Client: The target, a ribonuclease P protein component from Thermodesulfobacteriota, offers a site where oily side chains lie among polar and charged ones. How does a nanobody cover the first kind while accommodating the second?

The target sequence is: MGFKLPKTALLRNPAQYSVVYRQGKRLRGAHFSLIYIDNDYGFNRLGISVHGVKKAVLRNRMKRIIREFFRLHRDFLPPGKDIVFAVRKECALKNPHEISVAVANAVHNSLPNKNGRRR

The starting nanobody is: QVKLEESGGGSVQTGGSLRLTCAASGRTSGIHLVGWFRQAPGKEREFVSGILLVNGRTGYADSVKGRFTISRDNAKNTVDLQMNSLKPEDTAIYYCAAAKLLYLTDREGYYRYWGQGTQVTVSS

This is the structural model for those sequences.
């Protein structure tokens, strides 16, 4: 069962990406970096940038996989964030589940170890 | 609609062990974070432990670290809390809670689904 990701949940133009890149908090993962900043909309918006991949079909497949991940997991960060996946050319993740594991690892690696919790 | 059921509560002497199980049923798609909270009489509910189902990462409150172990069985849709070296101050109602987040948190307000709780009593 699926519902479509509305276009309002996507970053669409270069200015939106530029703000995120310049001011966003960066979470480094093995396959991509997540870069995010607060927005004024109260819901999460997705941007995808695939670097160093020459074939358009491969870039578009990766974007489709990440959009499907986001469609299934909009709440993976607290709401109200503009979020860019900066995908490395070596990324070979194949499905939304693998994206979710990679995201969980990237978020975990970026949180400081705190008293009473294992991070 | 997600349903969480706790089991394994009961009475035990100081130094004893109990194992709690949280079983999830219904529409569990997108549930990635499971935590245990507890509430002793007259006290605020507090975080005990949490686990991310996608990668197995765990977290613990200082008061239980080294004594409690959280684990998952994704095939059974269960999360267990093994409680060893129990003390009278561990006496509480223990609640299973779940969220769609892909990160650990001890903030109960981020957990959207809650079980009914199970009593754990540790006697002197």
């Amino acid at each position: 069962m699926g519902f479509k990701l509305p276009k309002t949940a996507l970053l669409r133009n270069p200015a939106q990406y530029s703000v995120v890149y310049r001011q966003g908090k960066r979470l480094r993962g093995a396959h991509f970096s997540l870069i995010y900043i607060d927005n004024d909309y109260g819901f999460n918006r997705l941007g995808i940038s695939v670097h160093g991949v020459k074939k358009a079909v491969l870039r578009n497949r990766m974007k489709r996989i990440i959009r499907e991940f986001f469609r299934l997991h909009r709440d993976f960060l607290p709401p109200g964030k503009d979020i860019v996946f900066a995908v490395r050319k070596e990324c070979a993740l194949k499905n939304p589940h693998e994206i979710s594991v990679a995201v969980a690892n990237a978020v975990h690696n970026s949180l400081p170890n705190k008293n009473g919790r294992r991070r | 609609q997600v349903k969480l059921e706790e089991s394994g509560g009961g009475s035990v002497q100081t130094g004893g062990s109990l194992r709690l199980t949280c079983a999830a049923s219904g529409r569990t798609s997108g549930i990635h974070l499971v935590g245990w909270f507890r509430q002793a009489p007259g006290k605020e509910r507090e975080f005990v432990s949490g686990i991310l189902l996608v990668n197995g990462r765990t977290g613990y409150a200082d008061s239980v670290k080294g004594r409690f172990t959280i684990s998952r069985d994704n095939a059974k849709n269960t999360v267990d809390l093994q409680m060893n070296s129990l003390k009278p101050e561990d006496t509480a109602i223990y609640y299973c809670a779940a969220a769609k987040l892909l990160y650990l948190t001890d903030r109960e307000g981020y957990y959207r689904y809650w079980g009914q709780g199970t009593q754990v009593t540790v006697s002197s």

Consultant: We can follow that through substitutions, comparing each variant with the working design, the best so far. Every structure and outcome here is computed, with effects on binding inferred from how the modelled interfaces score, and nothing is measured. Numbering runs sequentially along each chain, without an antibody scheme.

Client: What does L101→V in the nanobody's CDR3 do?

Consultant: It scores above the start and becomes the working design. Leucine only grazes the target's D75, F76 and L77, whereas valine rests against F76, L77 and P78. The shorter, branched side chain seems to fit this hydrophobic stretch of loop more snugly.

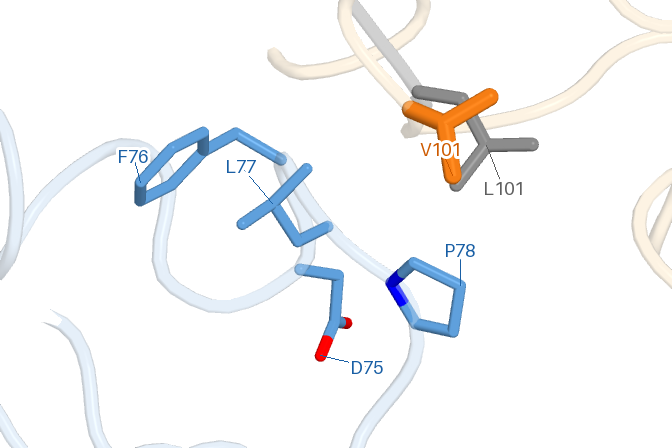
L101→V beside target D75, F76, L77 and P78, with the old side chain gray, the new one orange and target residues blue. The close-ups each come from a single predicted structure, whose polar contacts are dashed; the text goes by what most predictions agree on, which may be fewer bonds.

Client: And R57→S in CDR2?

Consultant: That falls below the working design, so arginine stays. Arginine lies against target H108, which serine scarcely reaches. Elsewhere, the nanobody's K100 loses target D75 and its V101 loses target F76.

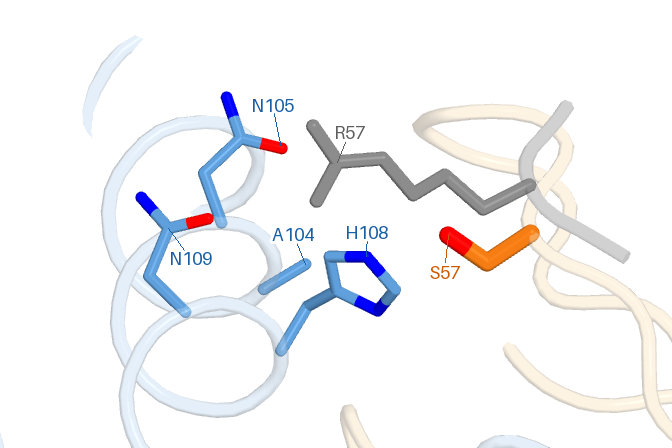
R57→S with target A104, N105, H108 and N109.

Client: How does L102→F in CDR3 fare?

Consultant: It scores far below, and no reliable pose emerges. Leucine nestles among target F69, F76, S100 and V103 while its backbone hydrogen-bonds to that of F76. The ring is probably too bulky for this pocket.

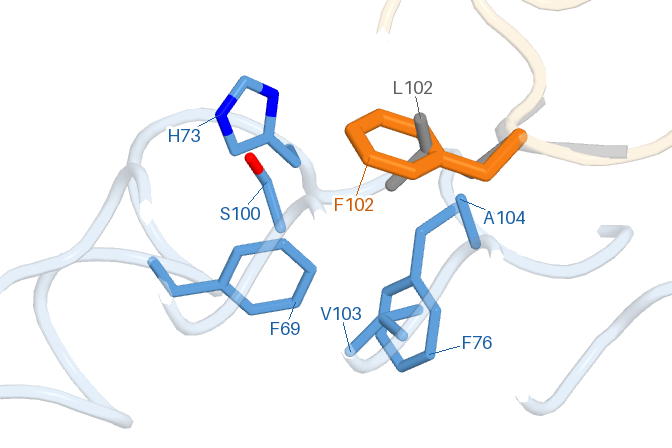
L102→F with target F69, F76, S100 and V103.

Client: What about H32→N/Y103→M, in CDR1 and CDR3?

Consultant: The pair scores above the working design and is carried forward. Asparagine keeps histidine's hydrogen bond to target H73 without pressing against it. Methionine keeps tyrosine's contacts with target P78 and V107 but lets go of L77. This variant alone cannot apportion the credit.

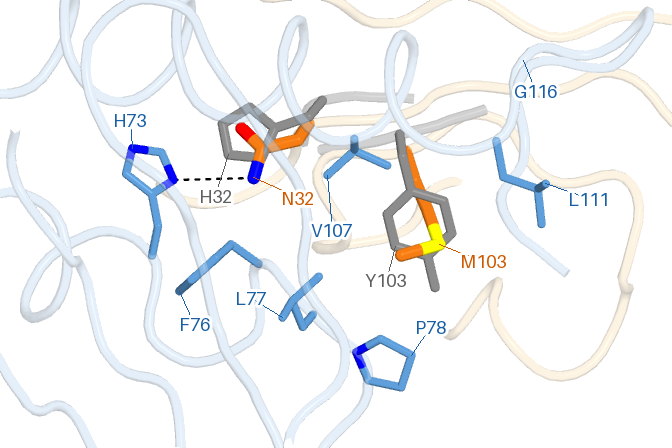
H32→N/Y103→M with target H73, L77, P78 and V107.

Client: Suppose we take M103→Y by itself?

Consultant: The variant scores about level, and methionine stays. Tyrosine regains target L77 to no evident benefit, so either side chain seems adequate over P78 and V107. That points to the nanobody's N32 as the likelier source of the previous gain.

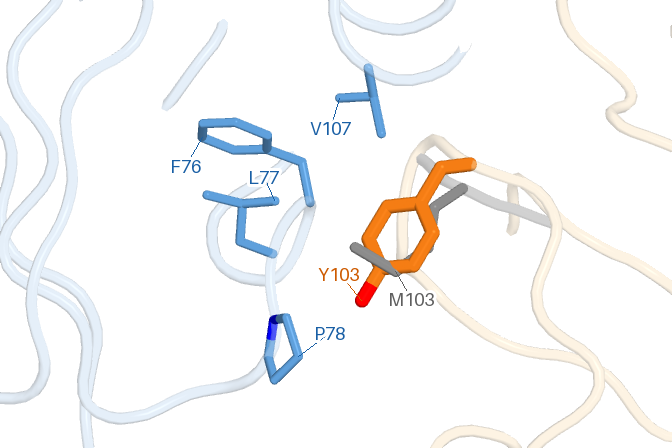
M103→Y with target F76, L77, P78 and V107.

Client: How does R57→S behave in this background?

Consultant: It comes out about even, and arginine is retained. Here arginine both touches and hydrogen-bonds to target H108, while serine makes no lasting contact. The contacts don't explain why that loss costs so little this time.

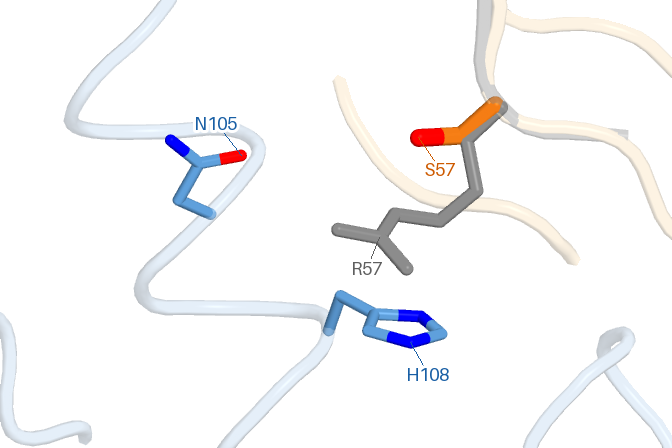
R57→S with target N105 and H108.

Client: And N32→H/R107→H, in CDR1 and CDR3?

Consultant: Together they score below the working design and are dropped. Either residue at nanobody position 32 hydrogen-bonds to target H73, and neither at 107 holds a steady contact. This fits a preference for asparagine at 32, though the second substitution could also be responsible.

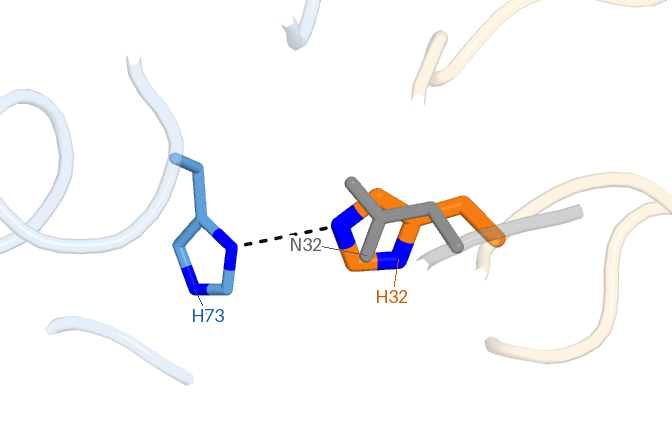
N32→H with target H73.

Client: What happens with G30→Y in CDR1?

Consultant: It scores much the same, so glycine remains. Glycine skims target L72 and H73, while tyrosine leans on L72 and the pose moves. The added contact brings no net predicted benefit.

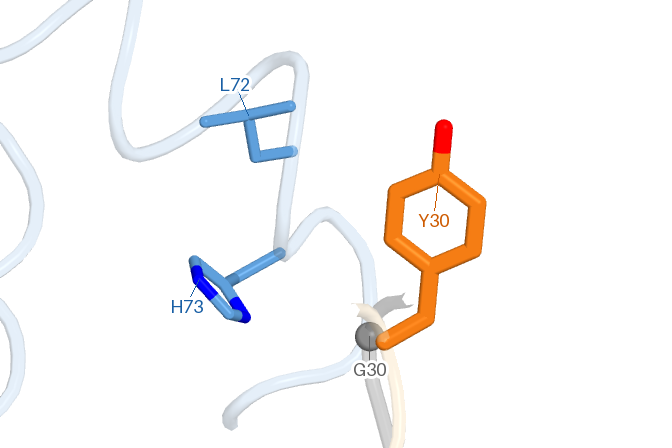
G30→Y with target L72 and H73.

Client: What of G109→S in CDR3?

Consultant: This one scores above the working design and replaces it. Neither residue holds a contact with the target, so the interface offers no explanation. Serine allows fewer backbone conformations than glycine and might steady the loop, but that is conjecture.

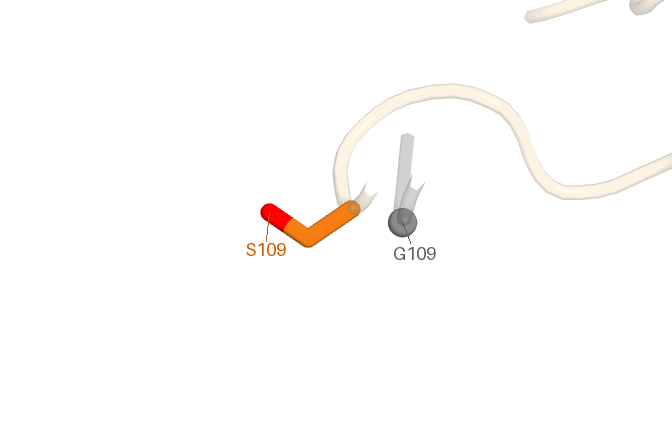
G109→S, with no target residue near enough to be drawn.

Client: How about V54→D/D106→N, in CDR2 and CDR3?

Consultant: The pair lands far below, without a dependable pose. The nanobody's V54 sits against S100 and V101 on a target helix, while its D106 has no stable partner. Burying a carboxylate against that helix is plausibly costly, but neither substitution is tested alone.

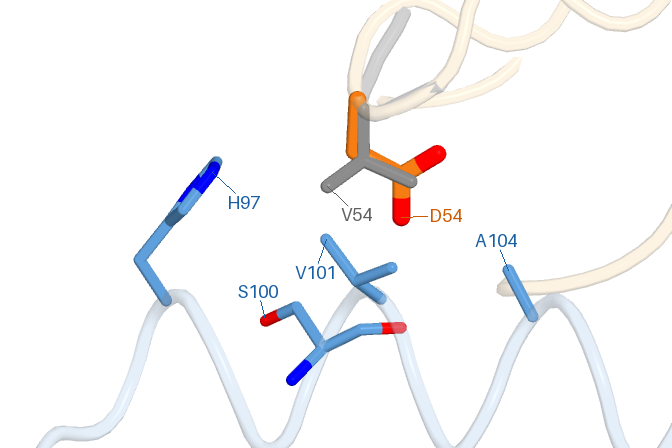
V54→D laid onto the earlier design's pose, with target H97, S100, V101 and A104.

Client: And R57→H in CDR2?

Consultant: It scores on a par with the working design, which keeps arginine. Histidine rests on target H108 as arginine does, although the pose shifts. That contact apparently needs no long, charged side chain.

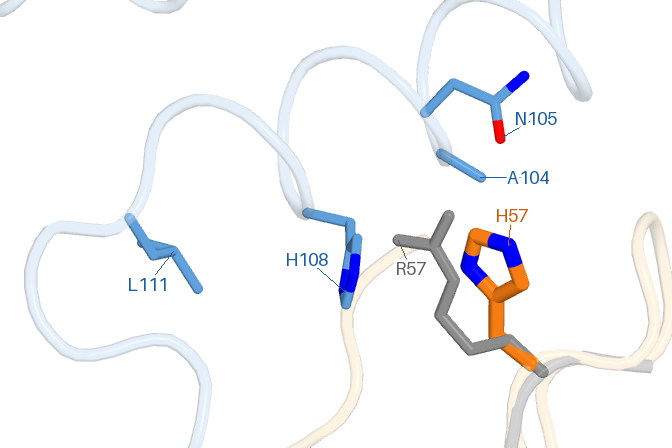
R57→H with target A104, N105, H108 and L111.

Client: What does M103→Y do with the nanobody's S109 present?

Consultant: Again the score is essentially unchanged, and methionine stays. Methionine now lies only on target V107, while tyrosine spans L77, P78 and V107 in a shifted pose. Wider coverage is not automatically better.

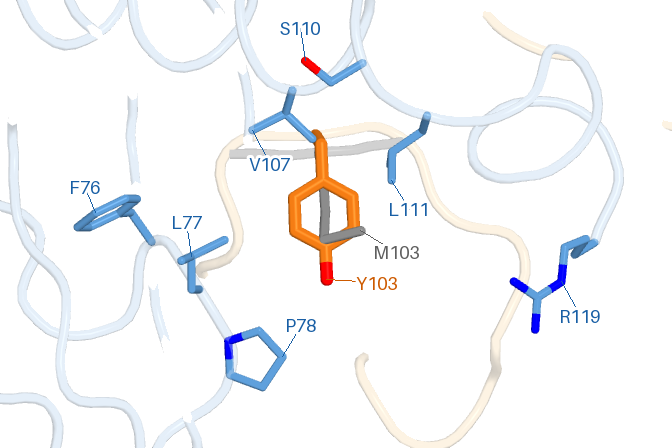
M103→Y with target L77, P78 and V107.

Client: What about N55→F/L104→Y, in CDR2 and CDR3?

Consultant: They score far below, and the complex cannot be placed with confidence. In the working design, the nanobody's N55 brushes target A104 and N105, and its L104 brushes target L111. Light contact may not mean room for an aromatic ring, though either substitution could be at fault.

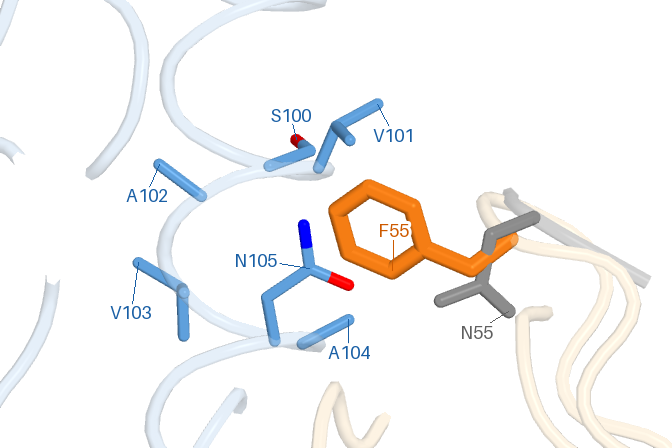
N55→F laid onto the earlier design's pose, with target S100, V101, A104 and N105.

Client: And V101→H in CDR3?

Consultant: Its score drops far below the working design's. Valine covers target F76, L77 and P78, whereas histidine keeps only P78 and hydrogen-bonds to the D75 backbone. The pose moves, and the nanobody loses N32's hydrogen bond to target H73, along with K100's contact and R112's salt bridge to target D75. A larger, polar ring seems to unseat its neighbors.

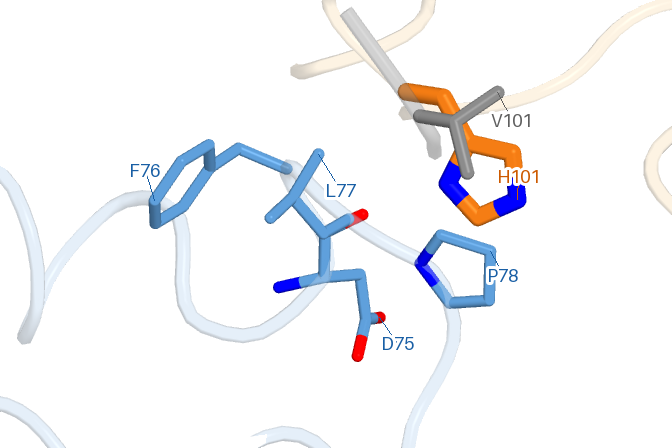
V101→H with target D75, F76, L77 and P78.

Client: How does L102→W in CDR3 compare?

Consultant: Tryptophan scores far below and yields no trustworthy pose. Leucine fills the space among target F69, F76, S100 and V103 and makes the backbone bond to F76. Alongside the phenylalanine result, this suggests a pocket too tight for aromatic rings.

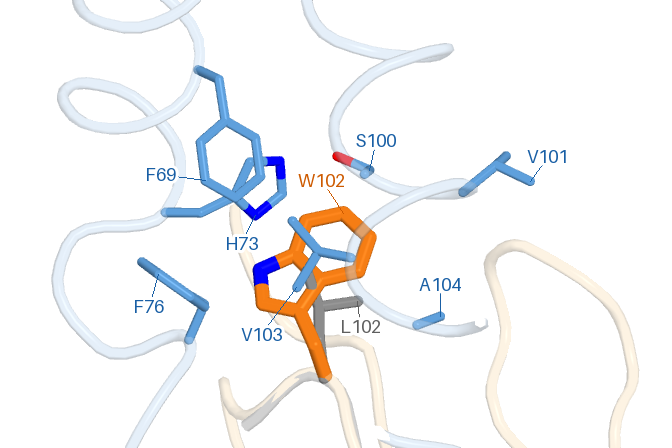
L102→W laid onto the earlier design's pose, with target F69, F76, S100 and V103.

Client: What about L104→I in CDR3?

Consultant: It scores above the working design and is kept. Where leucine just reaches target L111, isoleucine settles against N109 and L111 and forms a backbone-to-backbone hydrogen bond with S110. The nanobody's framework F47 also gains target L111, and its R57 trades target H108 for hydrogen bonds to the backbone of A104 and N105. Branching close to the main chain may favor a conformation that pairs with this target loop.

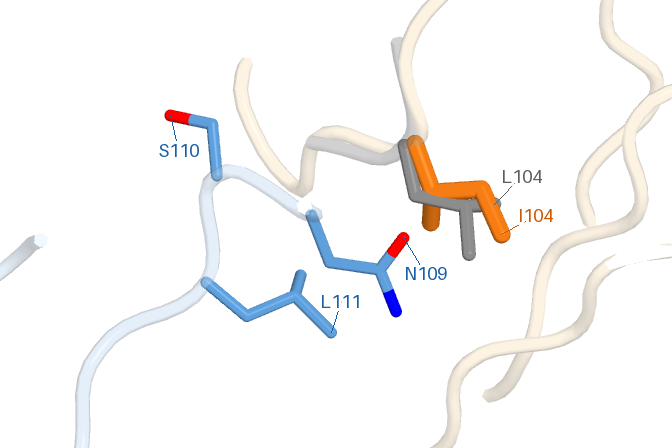
L104→I with target N109, S110 and L111.

Client: And T105→E in CDR3?

Consultant: The variant scores far below. Threonine lightly touches target S110 and L111, while glutamate finds no steady partner. The pose shifts, the nanobody's F47 loses target L111, and its R57 returns to target H108, giving up both backbone bonds. A long, charged side chain here appears to undo the arrangement around isoleucine.

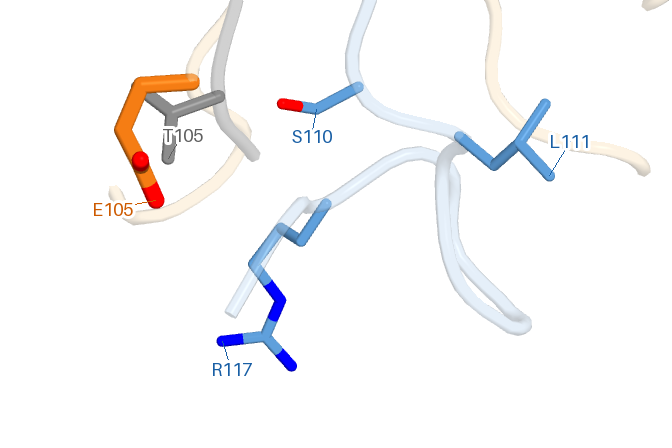
T105→E with target S110, L111 and R117.

Client: Which design is best overall?

Consultant: The one carrying H32→N/L101→V/Y103→M/L104→I/G109→S. It scores far above the start, with a confidently predicted interface.

Its sequence is: QVKLEESGGGSVQTGGSLRLTCAASGRTSGINLVGWFRQAPGKEREFVSGILLVNGRTGYADSVKGRFTISRDNAKNTVDLQMNSLKPEDTAIYYCAAAKVLMITDRESYYRYWGQGTQVTVSS

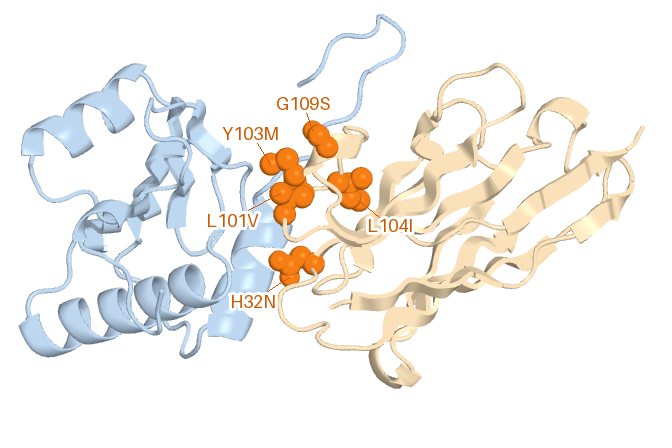
The final complex, with the target pale blue, the nanobody pale orange and side chains that differ from the start as orange spheres.

Client: So what does this target want from a binder?

Consultant: The predictions favor a closely fitted hydrophobic run in CDR3. That means valine at 101 against target F76 and P78, leucine at 102 in the pocket by target F69 and V103, methionine or tyrosine at 103 over target P78 and V107, and isoleucine at 104 against target N109 and L111. Backbone hydrogen bonds to target F76 and S110 flank that run.

Around it, the best design has N32 hydrogen-bonded to target H73, V54 and N55 on the target helix, R57 bonded to target backbone, and D106 paired with target R118. Nanobody position 57 tolerates change in some earlier backgrounds, and serine is favored at 109 despite making no steady contact.

The predictions argue against aromatic rings at nanobody position 102, histidine at 101 and glutamate at 105. Less certainly, since they come in pairs, they disfavor aspartate at 54 and aromatics at 55 or 104. At this site, fit appears to count for more than bulk.